# Minibinder mutations against a bacterial primase/polymerase

The target was the bacterial DNA primase/polymerase bifunctional N-terminal domain-containing protein.

Target sequence: MQPAAETEYAIRLLAKGYICVPLCAGGKHLDLQAMEYHPLHLQARRKDLKELAFQSVAFHLSQKPPTGDDIRRWFRKFAGNVGILGGYSNLLILDFDDAATYLSWSSKHEALLSRTPIARSPNGFHVYLRTRDPTASSSLYAGMRRIGHVKALGGYVVGSPSMLKDGSSYSWLKDHSPFDVDPSPIEGLASLSLRAVSPFKYHYDRMLNRGFFEPP

Starting binder: SKKEKAKELLKMLSILLDMAREKYYEKNGLTEDDDTNIDDITEYMTDEQFDIFNELAYQYDKVLFEIIEEQ

Predicted complex (target, then binder):
Amino acid sequence: MQPAAETEYAIRLLAKGYICVPLCAGGKHLDLQAMEYHPLHLQARRKDLKELAFQSVAFHLSQKPPTGDDIRRWFRKFAGNVGILGGYSNLLILDFDDAATYLSWSSKHEALLSRTPIARSPNGFHVYLRTRDPTASSSLYAGMRRIGHVKALGGYVVGSPSMLKDGSSYSWLKDHSPFDVDPSPIEGLASLSLRAVSPFKYHYDRMLNRGFFEPP
Amino acid sequence: SKKEKAKELLKMLSILLDMAREKYYEKNGLTEDDDTNIDDITEYMTDEQFDIFNELAYQYDKVLFEIIEEQ
Repeated sequence: MQPAAETEYAIRLLAKGYICVPLCAGGKHLDLQAMEYHPLHLQARRKDLKELAFQSVAFHLSQKPPTGDDIRRWFRKFAGNVGILGGYSNLLILDFDDAATYLSWSSKHEALLSRTPIARSPNGFHVYLRTRDPTASSSLYAGMRRIGHVKALGGYVVGSPSMLKDGSSYSWLKDHSPFDVDPSPIEGLASLSLRAVSPFKYHYDRMLNRGFFEPP
Repeated sequence: SKKEKAKELLKMLSILLDMAREKYYEKNGLTEDDDTNIDDITEYMTDEQFDIFNELAYQYDKVLFEIIEEQ
């Protein structure tokens, strides 16, 4: 693996408004030790508690972004995957669980999707969009059917390029990387015949309203 | 200590998550797949459980951020 190449990639993405984070090799979990969050790695064996900690770290970073020096420190021993945060710079990432569902939906939104970053995931797609609506990480629905997740405040995706232990991978579609196009703005998910259910929205609103972080 | 407070908060959060997960499995069958995450589970909390969970999660985030800022 090429630590200098991944560091340069993450720094270039930061300049375009994307926060990259180190993920464990072959996996999807934040590498909290690489990020110097070692005291926060309290419940490694229990998935939901790890995810809660990951959501807290992702939210924190969206409010206090890393510097280039932070990125260089995090990735200096890099031998793993790269994550990309939602929520920072109004980034909203649609994480479709199933390729057939994505292809059916995407056929109805070709103009929008021609000008936005899109990644292929092992079983589906990630669509990178921008919205001024404050959005937290949540389940993604088409009607009553859960079809994936929205990654926004407190969320992240496995970024491209990345590889899982089983050899499956994440990659940008041709001409749809963050270096080819910027995320397209949307008014909201309803304009795309989608909706999100976000049980964490109240939590993040309370932190912002209580002045824990400075407003952007 | 802040680490001990964080452990206590995680213990209380885990109780609420366990109750919600039981409802999730009851309604969706006994399955744990790669696409299920914490947002899917907390959707099954009652309004009262969700209010308590959010307050505890807020306190947990405060402790985490204090630990981070001290480094």

All structures and outcomes were computed rather than measured, each effect coming from a comparison of how predicted interfaces scored.

## Trial 1

Y58→K and L64→G, both in binder helix 2, were predicted to be harmless but no improvement, so the starting design remained the template, the best design so far. Y58 had rested against target M207 and R210, whereas lysine hydrogen-bonded to the backbone of target N209. Glycine kept little of leucine's contact with target L40. The binder shifted, and a new salt bridge from its D35 to target K47 may have helped offset the losses.

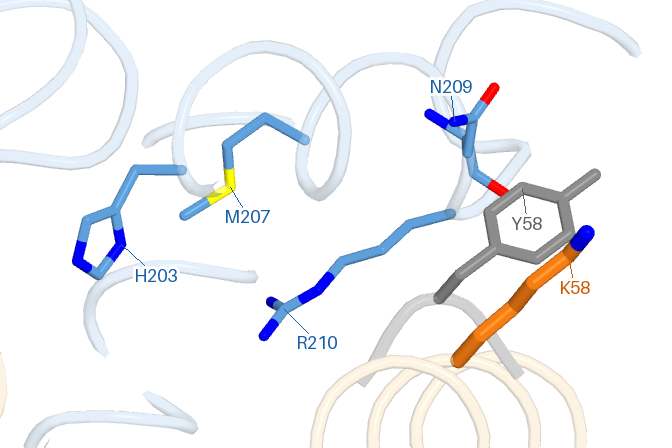
Y58→K, with the old side chain gray, the new one orange, and target H203, M207, N209 and R210 blue. Throughout, dashed lines are the polar contacts of just the one model drawn; the discussion ignores those that don't recur across predictions.

## Trial 2

N54→F in helix 2 weakened predicted binding and was dropped. The asparagine had lain against target Y202 and H203. An aromatic ring might seem to suit such neighbours, but the mutant could not be placed reliably, leaving the cause uncertain.

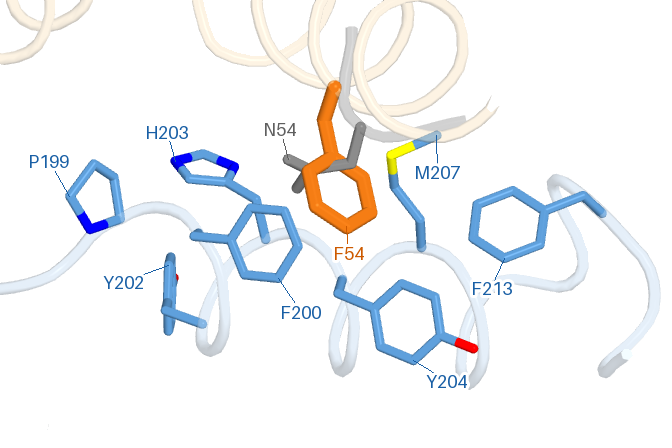
N54→F among target F200, Y202, H203 and Y204.

## Trial 3

With F53→M, I68→W and Q71→L, the binder was far inferior to the template by the score. In helix 2, F53 had met target F200 and I68 had met target Y37 and H60, while the terminal Q71 only grazed target E36. No dependable pose emerged. Losing an aromatic pairing or crowding position 68 could each have contributed.

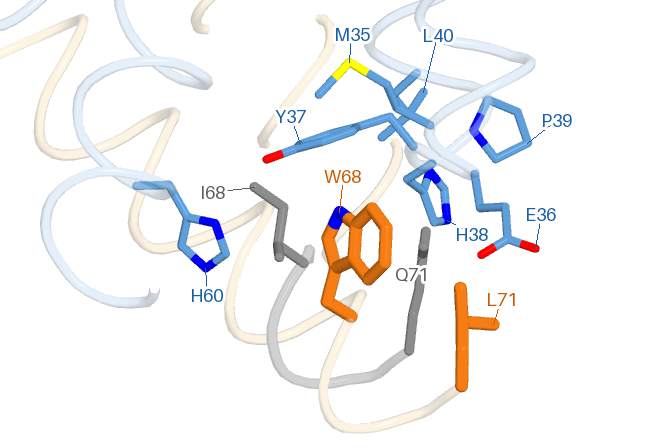
I68→W and Q71→L near target E36, Y37 and H60.

## Trial 4

R21→A, I38→L and F65→H were together predicted to be harmful. Alanine removed the charge that linked helix 1 to target D48. Loop residue I38 had nestled against target E51, L52 and F200, and F65 in helix 2 against a largely nonpolar patch including target F59, M207 and F212. The new contacts were unresolved, and no single mutation could be blamed.

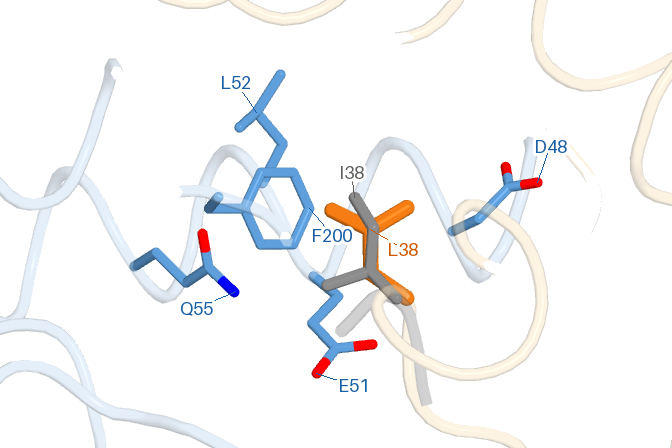
I38→L beside target E51, L52 and F200.

## Trial 5

On its own, F65→R was expected to reduce affinity. The mutant had no trustworthy placement, but a long cationic side chain was plausibly a poor match for target F59, M207, F212 and F213, which had surrounded the phenylalanine.

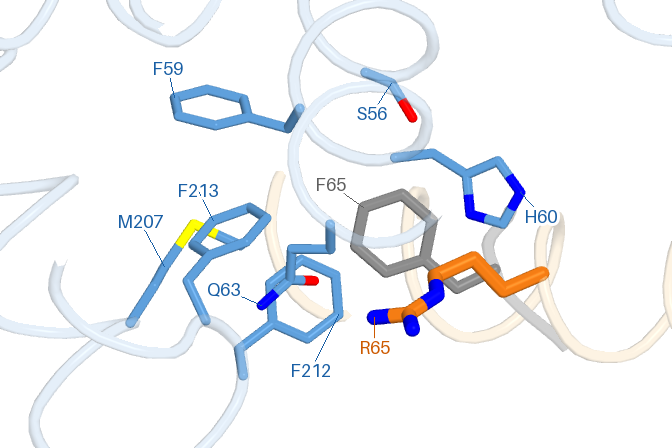
F65→R with target F59, H60, M207, F212 and F213.

## Trial 6

Predicted binding was much weaker after D40→W and F65→S. The loop aspartate had formed a hydrogen bond with target S139 and a salt bridge with target R146. Tryptophan lacked that charge, and serine offered far less nonpolar surface than F65. With the pose uncertain, their effects could not be separated.

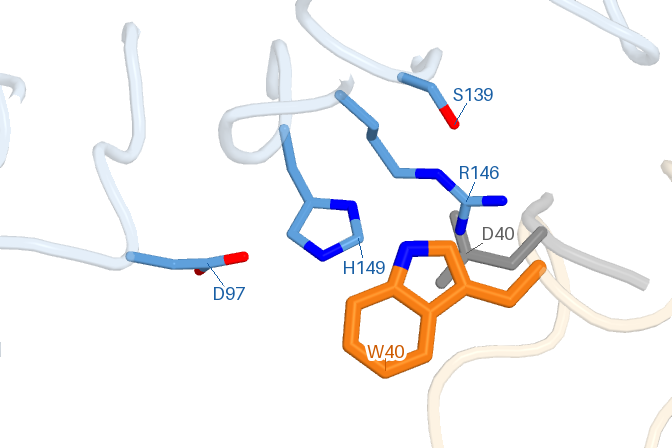
D40→W near target S139, R146 and H149.

## Trial 7

Y24→E in helix 1 was predicted to be very harmful. The contacts did not explain this, since Y24 had no lasting partner on the target and the mutant's position was unclear. The tyrosine may have supported the binder's own fold.

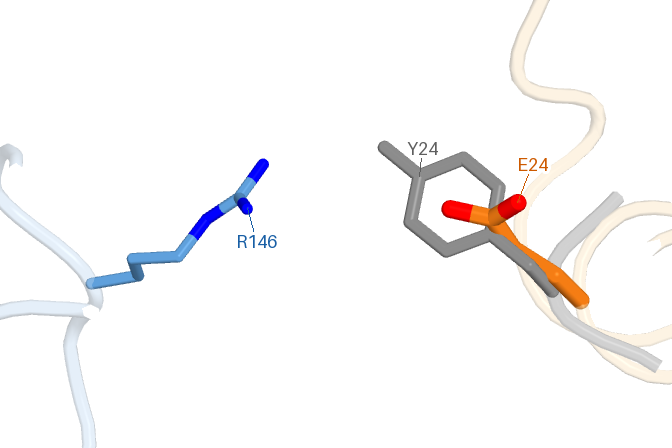
Y24→E shown with target R146.

## Trial 8

E43→Q, D61→H and E69→D gave a design superior by the score, which became the template. In helix 2, D61 had hydrogen-bonded to target S56 and H203. Histidine kept those bonds, bonded to target Q55 as well, and reached target F59 and M207. D69 preserved the salt bridge to target K64 and added a hydrogen bond to target H60, while loop residue Q43 loosened its contact with target V197. A ring able both to hydrogen-bond and to fill space was an attractive explanation, although its effect was not isolated.

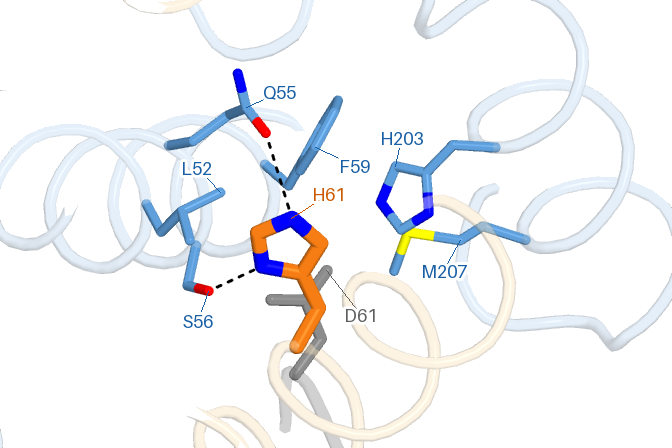
D61→H among target Q55, S56, F59, H203 and M207.

## Trial 9

Combining N37→F with the reversions H61→D and D69→E was expected to reduce affinity. Loop residue N37 had hydrogen-bonded to target H149, which a phenylalanine side chain cannot do. The reversions presumably also gave up the broader contacts of H61 and D69, though no reliable structure confirmed this.

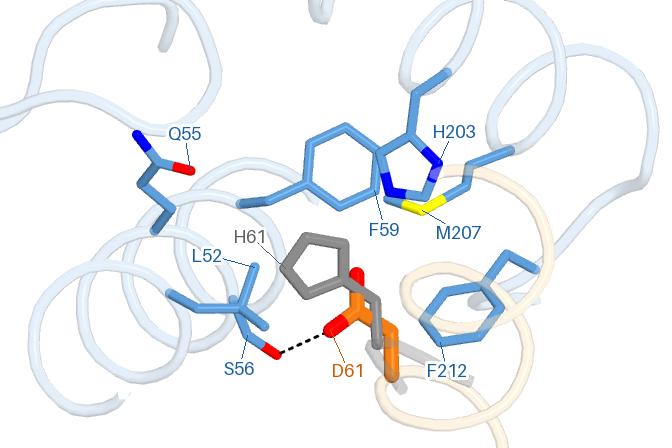
H61→D facing target Q55, S56, F59 and H203.

## Trial 10

L17→K, I38→Q and F53→V made predicted binding far weaker. L17 in helix 1 had leaned on target D48, while I38 and F53 shared target F200. The mutant's placement was doubtful. Making one partner of that ring polar and shrinking the other may have outweighed any attraction between lysine and target D48.

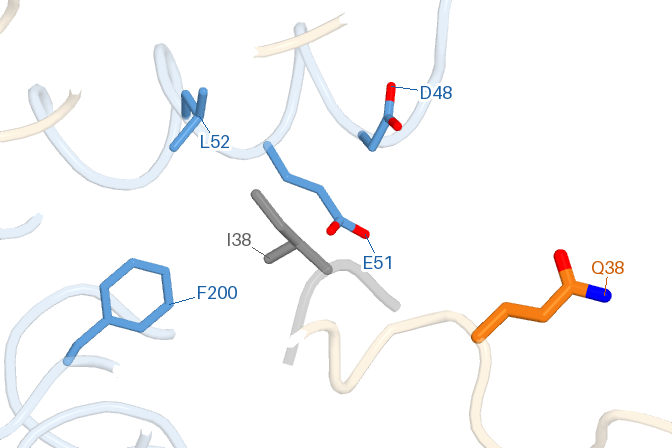
I38→Q, overlaid on the earlier design's pose, with target E51, L52 and F200.

## Trial 11

The single mutation L13→Q in helix 1 was inferior by the score. Leucine had sat against target L52, which glutamine hardly reached. Binder Y60 also lost its contact with that residue, and binder H61 fitted less closely against target Q55 and H203. This suggested that a nonpolar side chain at position 13 supported the packing of both helices.

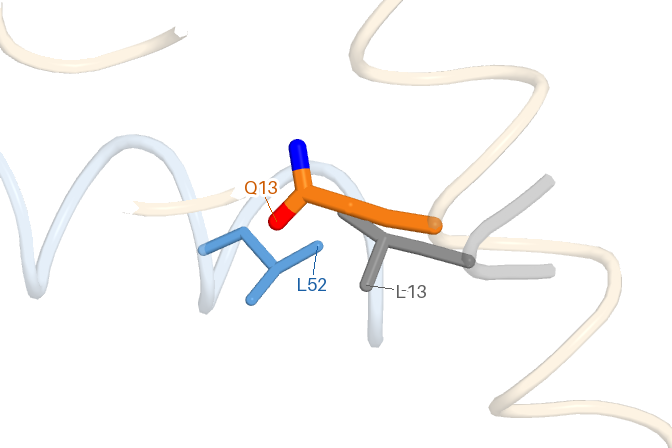
L13→Q next to target L52.

## Trial 12

Paired, I38→V and N54→F were predicted to be harmful. Valine kept the backbone hydrogen bond to target E51 but lost target L52 and F200. Where N54 had only skimmed the surface, phenylalanine lay against target F200, H203, Y204 and M207. Meanwhile binder H61 lost its hydrogen bond and packing with target H203, so the new ring may have gained contacts at the expense of better ones.

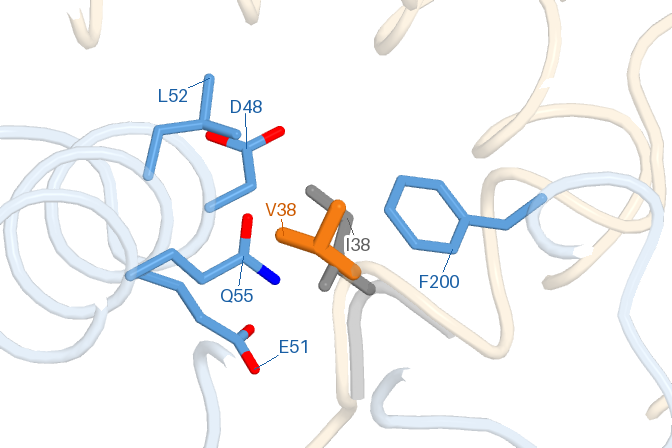
I38→V with target D48, E51, L52 and F200.

## Trial 13

L64→V in helix 2 was expected to enhance affinity and was carried forward. Leucine had contacted target A53 and S56, whereas valine contacted target L40 and S56. Binder Y60 now reached target A53, and binder Y58 reached target F212. The shorter side chain, still nonpolar, perhaps let its neighbours settle more closely.

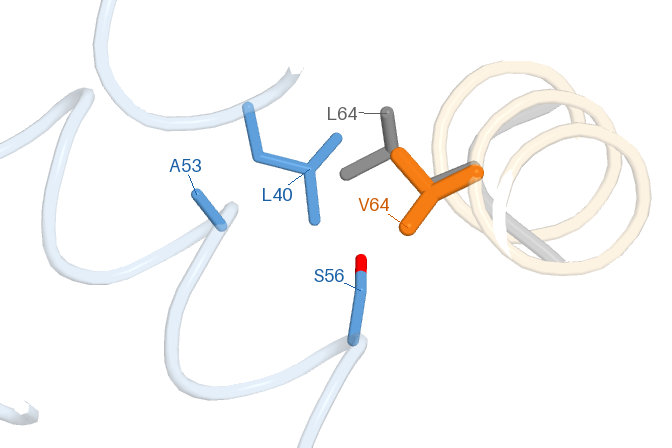
L64→V beside target L40, A53 and S56.

## Trial 14

A57→I, Y58→N and D69→K, all in helix 2, left the design far inferior by the score. Isoleucine gained contact with target L52 and H203, but asparagine retained little of tyrosine's coverage of target M207, R210 and F212. Lysine lost the hydrogen bond to target H60 and the salt bridge to target K64, whose charge it now shared. These losses probably outweighed the added packing.

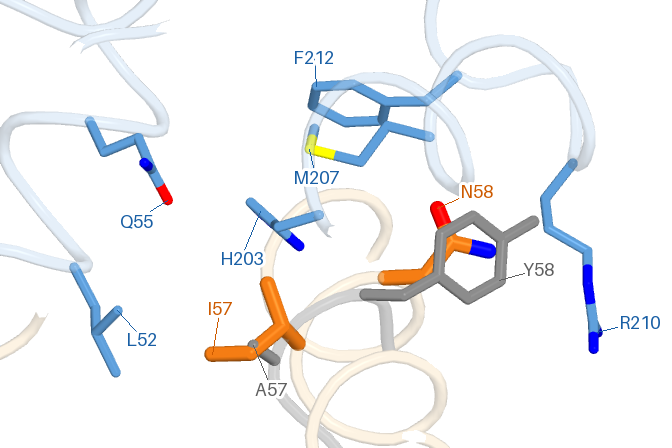
Y58→N and A57→I with target L52, H203, M207, R210 and F212.

## Trial 15

After F50→Y and I68→S, at opposite ends of helix 2, predicted binding was weaker. The binder adopted a different pose, with position 50 moving from target P199 to target S139 and R146. Serine held none of isoleucine's contacts with target Y37, L40 and H60. Either the added tyrosine hydroxyl or the loss of a nonpolar anchor could have prompted the move.

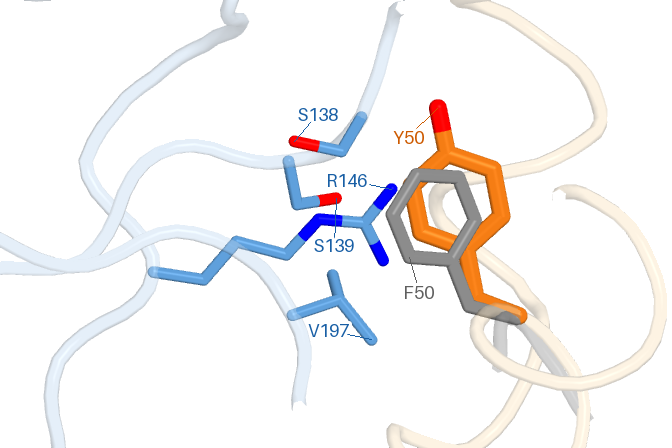
F50→Y, with the old binder overlaid on the new pose, near target S139, R146 and V197.

## Trial 16

S14→G in helix 1 and A57→L in helix 2 were predicted to be helpful, and both entered the template. Alanine had scarcely reached target H203, while leucine spanned target L52, F200 and H203. Glycine gave up most of serine's contact with target L49, and the binder loop lost backbone hydrogen bonds to target K47 and E51. Filling a hydrophobic gap seemed the likelier benefit, though neither mutation was tried alone.

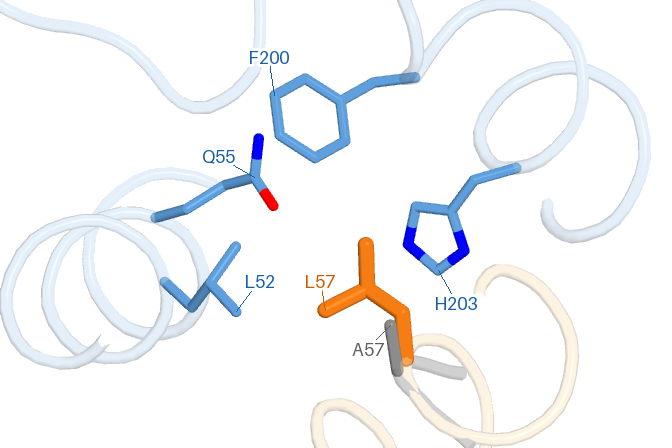
A57→L among target L52, F200 and H203.

## Trial 17

With N37→E, F65→S and Q71→L, predicted binding was stronger, and this design became the template. E37 let go of target H149. Serine traded phenylalanine's contacts with target F59 and F212 for a hydrogen bond to target H60, and L71 kept only target Y37 as a partner.

The loop's contacts also changed: binder I38 left target L52 and F200, while binder D39 gained a hydrogen bond to target Y141 and a salt bridge to target R146. These polar gains may have repaid the lost packing. F65→S had also appeared in trial 6, so the decline there may have reflected D40→W or the different template.

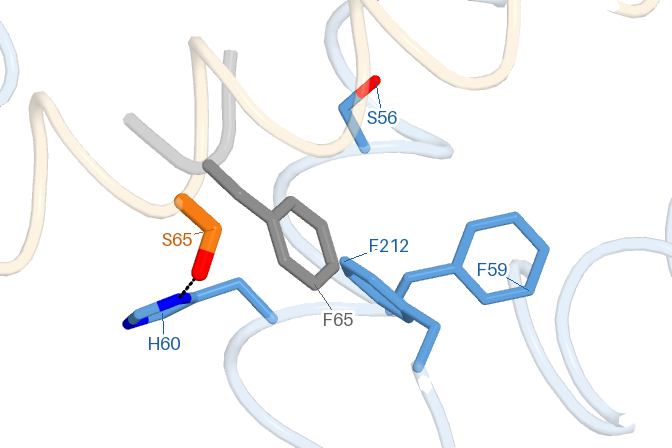
F65→S near target S56, F59, H60 and F212.

## Trial 18

I38→V, D39→V and N54→F were expected to reduce affinity sharply, and the template was kept. I38 no longer had a steady partner, but D39 had engaged target S139, Y141 and R146 through polar interactions that a valine side chain cannot supply. N54 had rested on target R206. The new pose was unreliable, and both the lost carboxylate and the added ring were plausible causes.

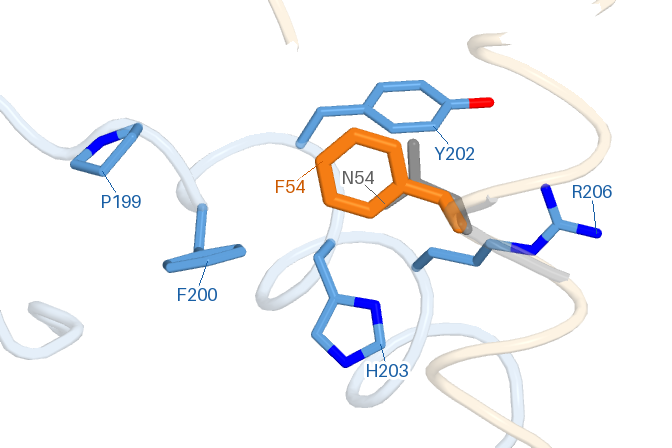
N54→F, overlaid on the earlier design's pose, with target Y202, H203 and R206.

## The final design and what the target favored

The best design came from trial 17 and was far superior to the start by the score, with a confidently predicted interface. It carried S14→G, N37→E, E43→Q, A57→L, D61→H, L64→V, F65→S, E69→D and Q71→L.

Final binder: SKKEKAKELLKMLGILLDMAREKYYEKNGLTEDDDTEIDDITQYMTDEQFDIFNELLYQYHKVVSEIIDEL

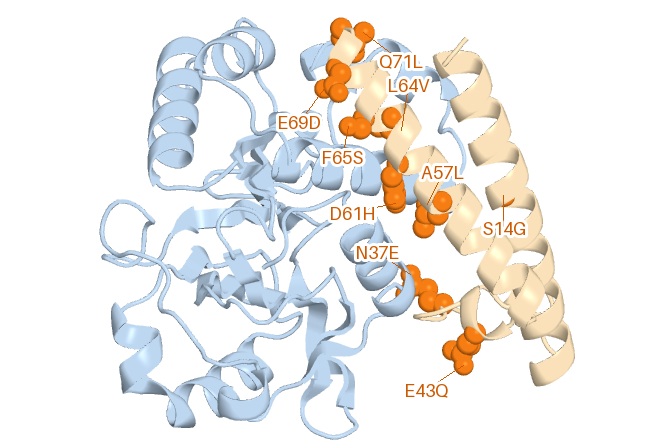
The final complex, with the target pale blue, the binder pale orange and side chains that differ from the start as orange spheres.

The predictions favored an interface carried mainly by binder helix 2, with nonpolar side chains covering target L52 and F200: F53 and L57, supported by L13 from helix 1. Beside them, binder H61 combined ring packing with hydrogen bonds to target Q55, S56 and H203, and binder Y58 covered target M207, R210 and F212. Farther along, a compact valine at 64 and an isoleucine at 68 suited the surface around target L40. Only L64→V was shown to be favored on its own, as the other gains came in groups.

Around this core, the favored designs set acidic binder residues against basic target residues: D18 with R46, D39 with R146, E55 with R206 and R210, and D69 with K64. Binder position 65 accommodated phenylalanine or, in the final setting, a hydrogen-bonding serine.

The predictions disfavored glutamine at binder position 13, glutamate at 24, phenylalanine at 54 and arginine at 65. Less directly, combined mutations argued against removing the acids at 39, 40 or 69, replacing the ring at 53, or making 68 much larger or small and polar. Added bulk appeared useful where it filled a gap without displacing neighbouring interactions.